The site on this non-heme iron oxygenase ferredoxin subunit, from Alicyclobacillaceae, is mostly β-strand, with nonpolar side chains lying close to both acidic and basic ones. A binder has to cover the greasy parts while accommodating charges of either sign. Here a script made swaps in a nanobody, each step starting from the best design so far, called the parent. All structures and outcomes are model predictions, and none was tested in an experiment.

Target sequence: MTWIPIGKETEVPLAEMKRFTVEDTDIAVYHLNKGWYASIDLCTHQDCSLVEGEIENEEIVCPCHGGAFNIVTGKATRMPCVAPVETFPIRVVNGLIEVDFT

Starting nanobody: QVQLVESGGGLAKPGGSLRLSCVATGTISKYSVMGWYRQAPGKDRELVAEIFPTGDTDYADSVKGRFTISRDDAKNAVYLQMSDLKSEDTAVYYCNIIESVGSGEHPGLREYWGQGTRVTVSS

In silico complex, binder last:
């Protein structure tokens, strides 16, 4: 595991999300009540950015066609999304957001 | 063991420029966060600028547009280009490097600090 610091926890307030670019890949970071989560930012159905959508409970609703994914697992939960999005380990250590982007 | 060596401080006039340099001896992870802090007499140390291994930067509001942080990982170095200096920029400037250590179960940070370089801006 190689933990990469990508930003500060203050950049993503509770119930919000933000895009970060790590080694030319866009990642969505979500700050939920249950903790911190990360997925690829590109929706598997179309070339849409998930951070431009809406968080509904533990789901991220894609802005293009209303498909959705479970933020914790990456599984598609609402058509037309079928294939899951990749997720990444994420943590906050002393105010720093770190991702294992292997 | 790692030591941080700062240079480039000194006396400047308002509107002038200085370039601070910090070089680490020893081995530093390429996934380190590098930064500059400052402490004016009688005040708390404050963040001036920091640069992440991704290249992303963060600046204190008071220095945005005037200061630029950069890094050279091949040389284990971090720089602060200071332009349009003001009297309120007078402080001791410290280089800081933060590495992630430990496992996922026992995470931690290792911090290195320089001894500081004095910057004085006076008319």

Numbering runs sequentially along each chain, without an antibody numbering scheme. Residues belong to the nanobody unless marked as the target's.

## Step 1: F52W

F52W, in CDR2, left predicted affinity about the same. Phenylalanine lay across target P5, I6, G7 and L96, and the larger indole covered these and reached target K8. However, D58 lost its salt bridge to that lysine and sat near target E11, so gains and losses may have cancelled. The parent kept F52.

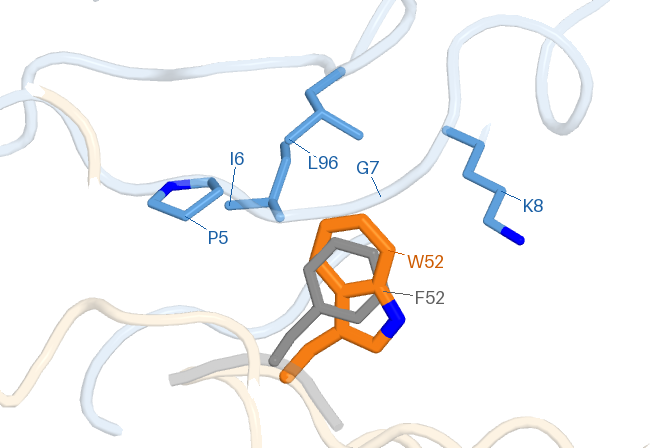
F52W beside target P5, I6, G7, K8 and L96, with the old side chain gray, the new one orange and target residues blue. Throughout, dashed lines are the polar contacts of just the one model drawn; some don't hold up in repeat predictions, and the text doesn't count them.

## Step 2: T54F

With T54F in CDR2, the modelled interface improved. Threonine had touched target I6, whereas the phenyl ring lay against target I4, V22 and E23. Covering this largely nonpolar patch probably outweighed the loss of a backbone hydrogen bond between S103 and target R91. F54 was carried forward.

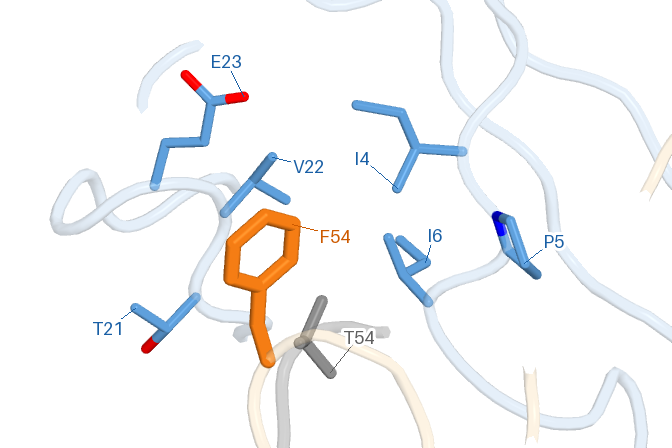
T54F with target I4, P5, I6, T21, V22 and E23.

## Step 3: Y31G, P53F, S100T, P107A

Together, Y31G, P53F, S100T and P107A made binding far less likely, by the model. In the parent, Y31 of CDR1 rested on target T2 and I4 and hydrogen-bonded to target E23. P53 touched target P5, S100 bonded to target E98, and P107 met target V93. The variant could not be placed reliably, so the damage cannot be traced to one swap.

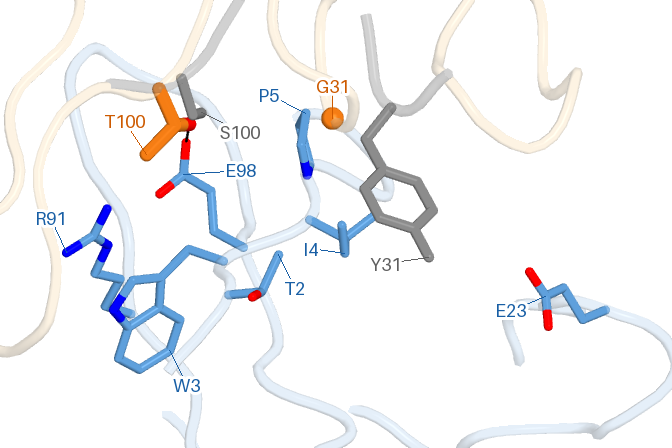
Y31G and S100T near target T2, I4, E23 and E98.

## Step 4: D56L

The predicted effect of D56L, in CDR2, was negative. Aspartate had touched target F20 while sitting near the like charge of target E11. Leucine kept the F20 contact and removed the repulsion, so the contacts do not explain the decline. A position beside a carboxylate may simply prefer a polar group.

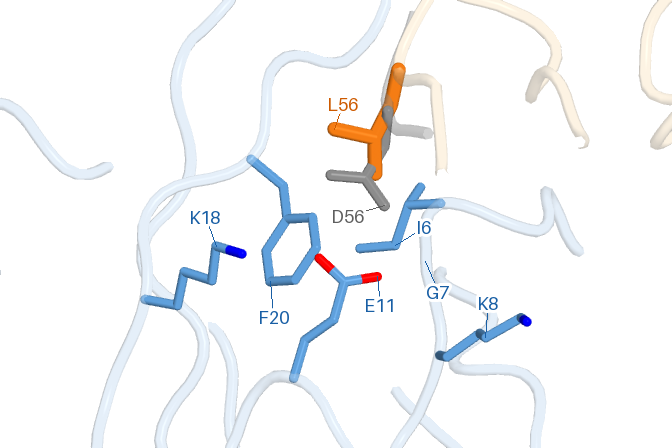
D56L near target K8, E11 and F20.

## Step 5: V33L, F52G

Predicted affinity was lower with V33L and F52G. In CDR1, leucine added target G7 to valine's contact with target P5. Glycine only grazed target I6, where F52 had spanned the target from P5 to K8 and reached L96. The nanobody shifted, and Y31 lost its bond to target E23. The missing ring is the likelier cause, though it was not tested alone.

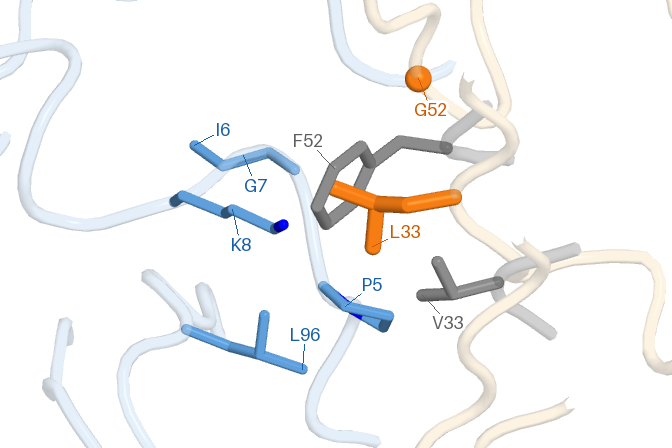
F52G and V33L with target P5, I6, G7, K8 and L96.

## Step 6: V33M, F54Y

The modelled interface deteriorated with V33M and F54Y. Methionine stayed on target P5 and reached target L96. Tyrosine kept the ring's contacts and hydrogen-bonded to target E23, but Y31 lost its own bond to that glutamate. The new bond may therefore have been only an exchange, and either swap could have caused the decline.

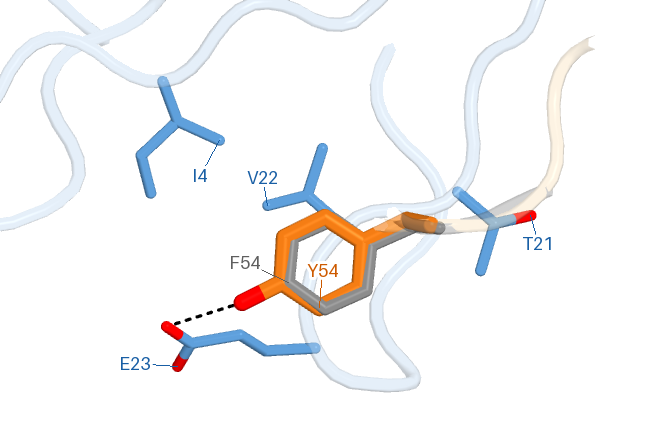
F54Y with target I4, T21, V22 and E23.

## Step 7: D58Y, S100E, G104A, P107D

D58Y, S100E, G104A and P107D had a roughly neutral predicted effect, and the parent stayed. In CDR3, E100 and D107 formed salt bridges with target R91, and A104 reached target M1. Against that, Y58 touched target K8 without the former salt bridge, E100 put a like charge where serine had bonded to target E98, and Y31 lost its bond to target E23. These changes plausibly offset one another.

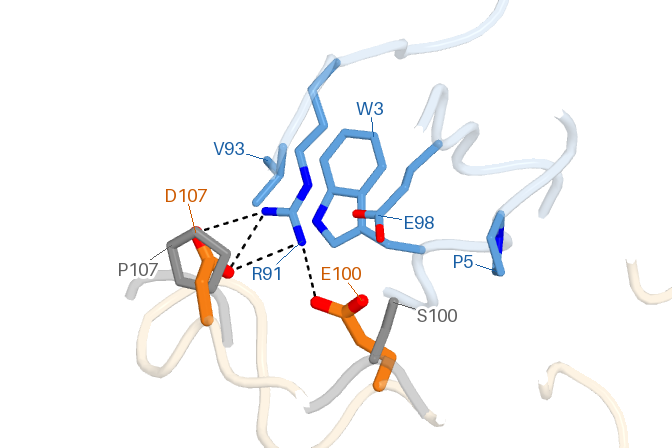
S100E and P107D near target R91, V93 and E98.

## Step 8: S100I

After S100I, binding was about as likely as before, by the model. Serine's hydrogen bond to target E98 gave way to isoleucine resting against target P5 and E98. The added nonpolar contact seems to have made up for the bond, and the parent kept S100.

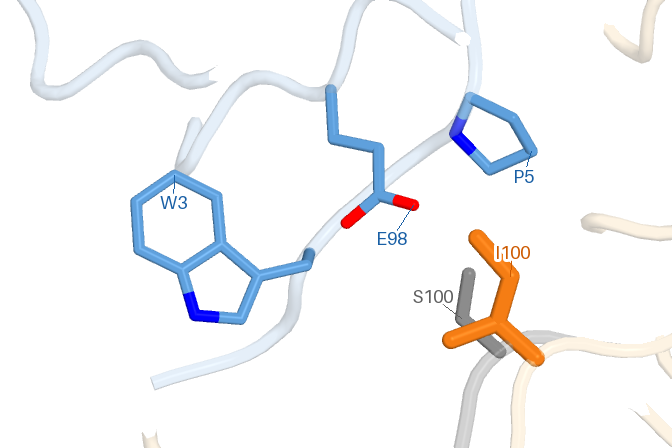
S100I with target W3, P5 and E98.

## Step 9: F52Y, L109G

Predicted affinity was far lower for F52Y with L109G. F52 had covered the strand around target I6, while L109 of CDR3 leaned on target N94 and L96. No trustworthy arrangement emerged for the variant. The added hydroxyl may have fitted poorly, or glycine may have deprived the loop of support.

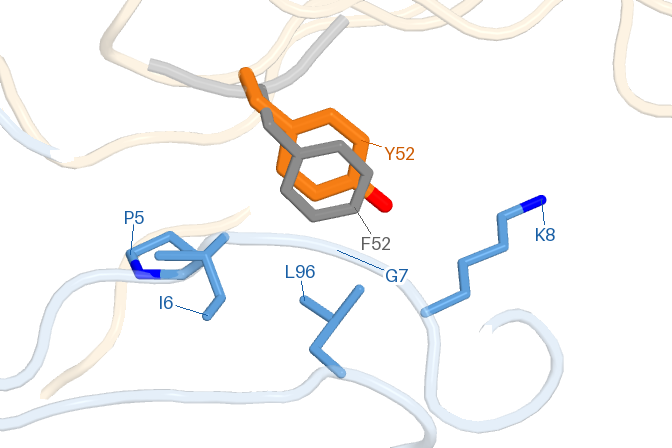
F52Y with target P5, I6, G7, K8 and L96.

## Step 10: F54T, S103T, G104P, H106R

F54T, S103T, G104P and H106R had a strongly negative predicted effect. Threonine at 54 fell back to target I6, giving up target I4, V22 and E23. P104 reached target M1, T103 only brushed target R91 as serine had, and position 106 still had no lasting contact. Step 2 suggests that losing the ring contributed, though the CDR3 swaps may have added to the cost.

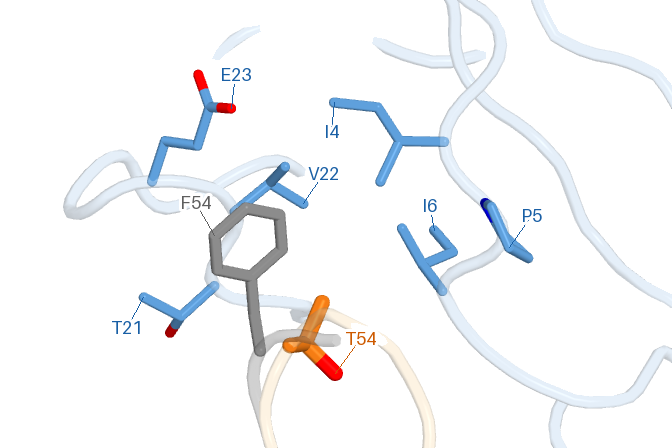
F54T near target I4, I6, V22 and E23.

## Step 11: D58E, P107L

The pair D58E and P107L made the nanobody less likely to bind, by the model. The longer acid at 58 still touched target K8, but lost the salt bridge and lay near target E11. Leucine added target R91 to proline's contact with target V93. A misplaced charge is a plausible cause, but neither swap was isolated.

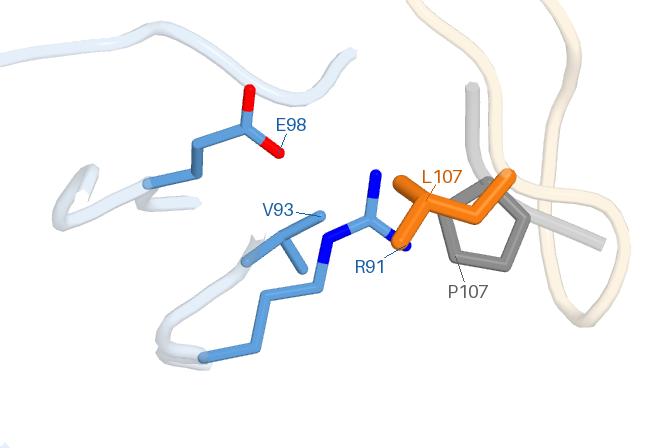
P107L with target R91, V93 and E98.

## Step 12: P53M, D58W

With P53M and D58W, both in CDR2, the modelled interface deteriorated sharply. The parent's proline had touched target P5, and its aspartate had paired with target K8. The variant found no dependable position on the target. Added bulk or the lost charge might be responsible, but there were no new contacts to judge from.

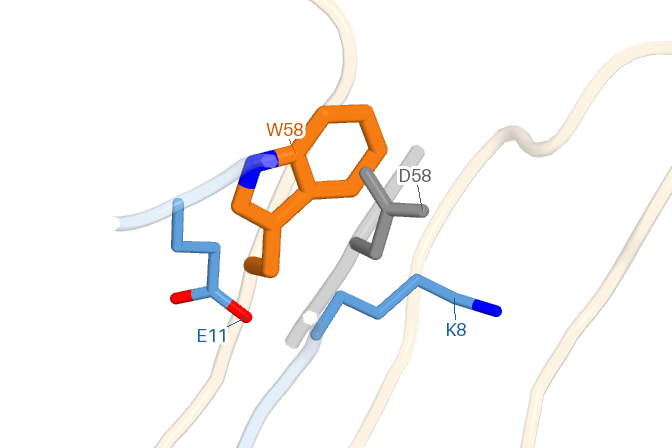
D58W near target K8 and E11.

## Step 13: I98Y, G104D

Predicted affinity was higher with I98Y and G104D, both in CDR3. Isoleucine had made no lasting contact, while tyrosine reached target L96. Glycine had only skimmed target W3 and R91, while aspartate lay against target M1 and hydrogen-bonded to W3. Either newly engaged position could account for the gain, and both swaps passed to the parent.

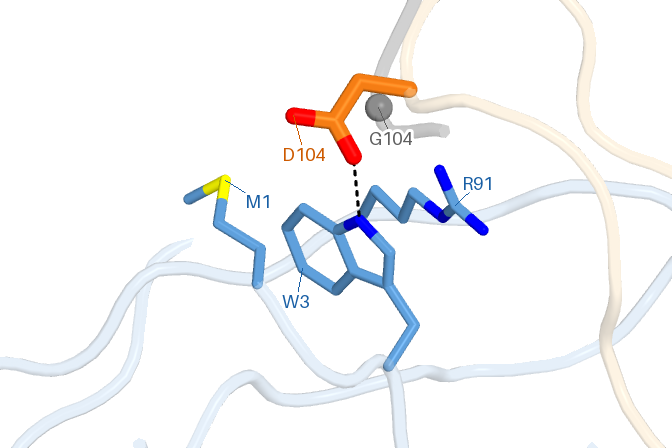
G104D with target M1, W3 and R91.

## Step 14: K30R, D56N, S103D, P107G

The predicted effect of K30R, D56N, S103D and P107G was positive. In CDR1, arginine formed a salt bridge with target E23, which lysine had scarcely reached. Asparagine removed the like charge beside target E11 and hydrogen-bonded to it and to the backbone of target I6. Unlike the leucine of step 4, an amide can donate such bonds.

In CDR3, D103 made a backbone hydrogen bond with target R91, and G107 exchanged proline's contact with target V93 for a backbone bond with target N94. Glycine's flexibility may have allowed this. S100 also bonded to target R91, while D104 lost its bond to target W3. All four swaps were carried forward and share the credit.

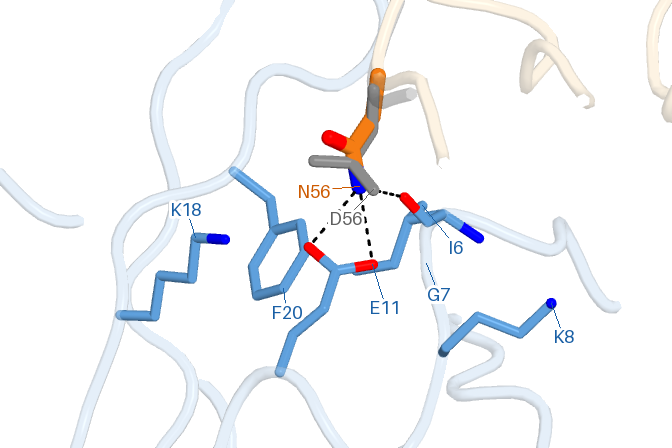
D56N near target I6, K8, E11 and F20.

## Step 15: E50A

E50A, in CDR2, left the nanobody far less likely to bind, by the model. Glutamate had lain against target K8 and formed a salt bridge with it, whereas alanine made no sustained contact. D104 also lost a backbone bond to target R91. So large an effect from one swap suggests that E50 was an anchor for which the neighbouring D58 could not substitute.

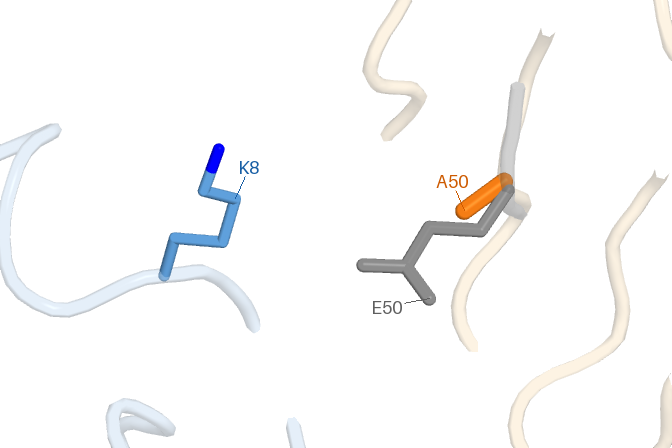
E50A beside target K8.

## Step 16: S100K

S100K lowered predicted affinity. Serine had hydrogen-bonded to both target R91 and target E98. Lysine made a salt bridge with E98 but brought a positive charge close to R91. That repulsion probably outweighed the new pairing, since uncharged isoleucine had been tolerated here in an earlier parent.

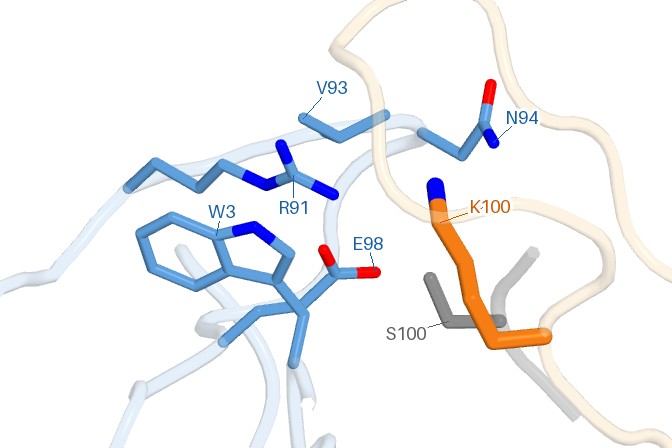
S100K near target R91, V93 and E98.

## Step 17: P53A

The modelled interface was essentially unchanged by P53A. By now proline only brushed target P5, and alanine made no lasting contact, so there was apparently little to lose. The parent kept P53.

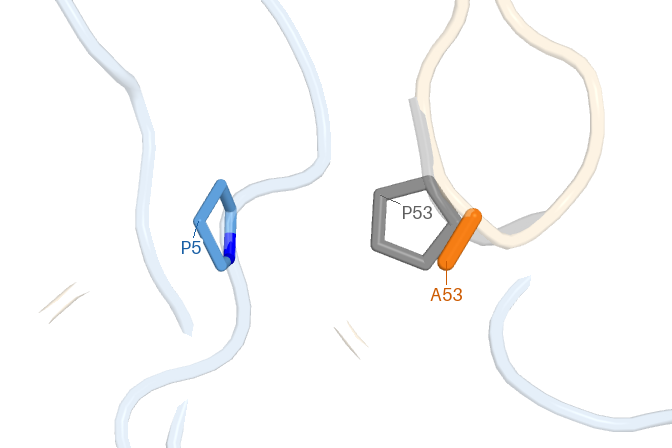
P53A beside target P5.

## Step 18: R30E, Y31I, G102W, L109S

R30E, Y31I, G102W and L109S gave a much lower predicted affinity. Reversing the charge at 30 ended the salt bridge with target E23, and I31 kept target I4 but lost target T2 and the bond to E23. W102 grazed target M1 and T2 in place of glycine's backbone bond to target R91, while S109 scarcely reached the target N94 that leucine had leaned on. Losses in both CDR1 and CDR3 probably added up.

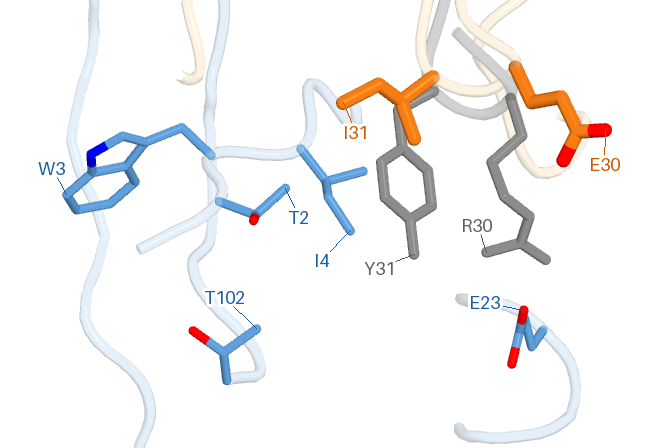
Y31I and R30E near target T2, I4 and E23.

## Step 19: F54T, Y98I, D103S, G107P

F54T, Y98I, D103S and G107P restored the starting residues at these positions, and the predicted effect was strongly negative. T54 touched target I6 and V22 but lost target I4 and E23, and I98 hardly reached target L96. The backbone bonds from position 103 to target R91 and from 107 to target N94 disappeared, although proline rested on target R91 and V93. This supports the value of the replaced residues as a group.

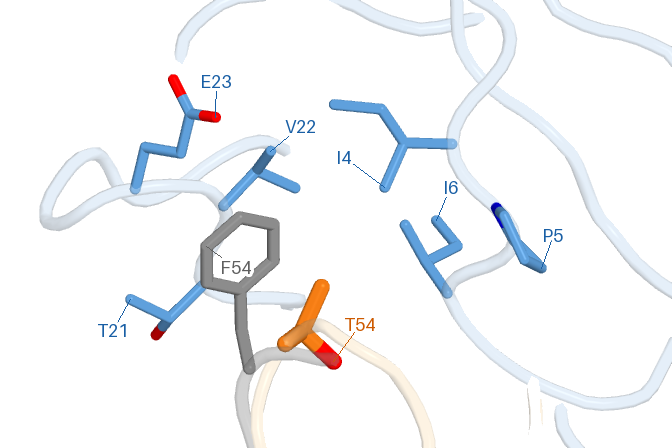
F54T with target I4, I6, V22 and E23.

## The resulting design

The best design came from step 14 and carried K30R, T54F, D56N, I98Y, S103D, G104D and P107G. It was far more likely to bind than the starting nanobody, by the model, and its interface was predicted with confidence.

Final nanobody: QVQLVESGGGLAKPGGSLRLSCVATGTISRYSVMGWYRQAPGKDRELVAEIFPFGNTDYADSVKGRFTISRDDAKNAVYLQMSDLKSEDTAVYYCNIYESVGDDEHGGLREYWGQGTRVTVSS

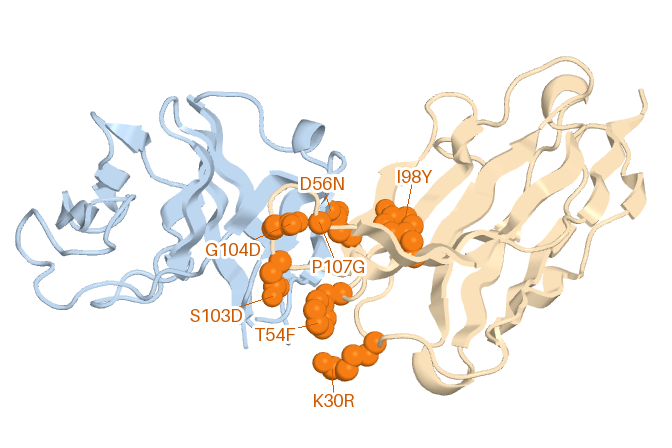
The final complex, with the target pale blue, the nanobody pale orange and side chains that differ from the start shown as orange spheres.

## What the target favors

The predictions favor an aromatic centre flanked by matched polar groups. Single swaps gave the clearest support to phenylalanine at 54, against target I4, V22 and E23, and to glutamate at 50, paired with target K8. Position 52 appeared to need a ring across the strand at target P5 to K8, with tryptophan doing about as well as phenylalanine.

On evidence from combined swaps, the predictions also favor R30 and Y31 facing target E23, a neutral hydrogen-bond donor at 56 beside target E11, and tyrosine at 98 on target L96. CDR3 did best with G102, D103 and D104 making backbone bonds with target R91, and with G107 and L109 at target N94. Serine at 100 suited the space between target R91 and E98.

The swaps to avoid, by the model, are alanine at 50, leucine at 56, lysine at 100 and a return to threonine at 54. Enlarging V33 and cutting down Y31, F52 or L109 occurred only in poorer combinations and warrant caution. An added salt bridge or hydrogen bond was no guarantee of a gain when it came with a nearby like charge or the loss of an existing bond.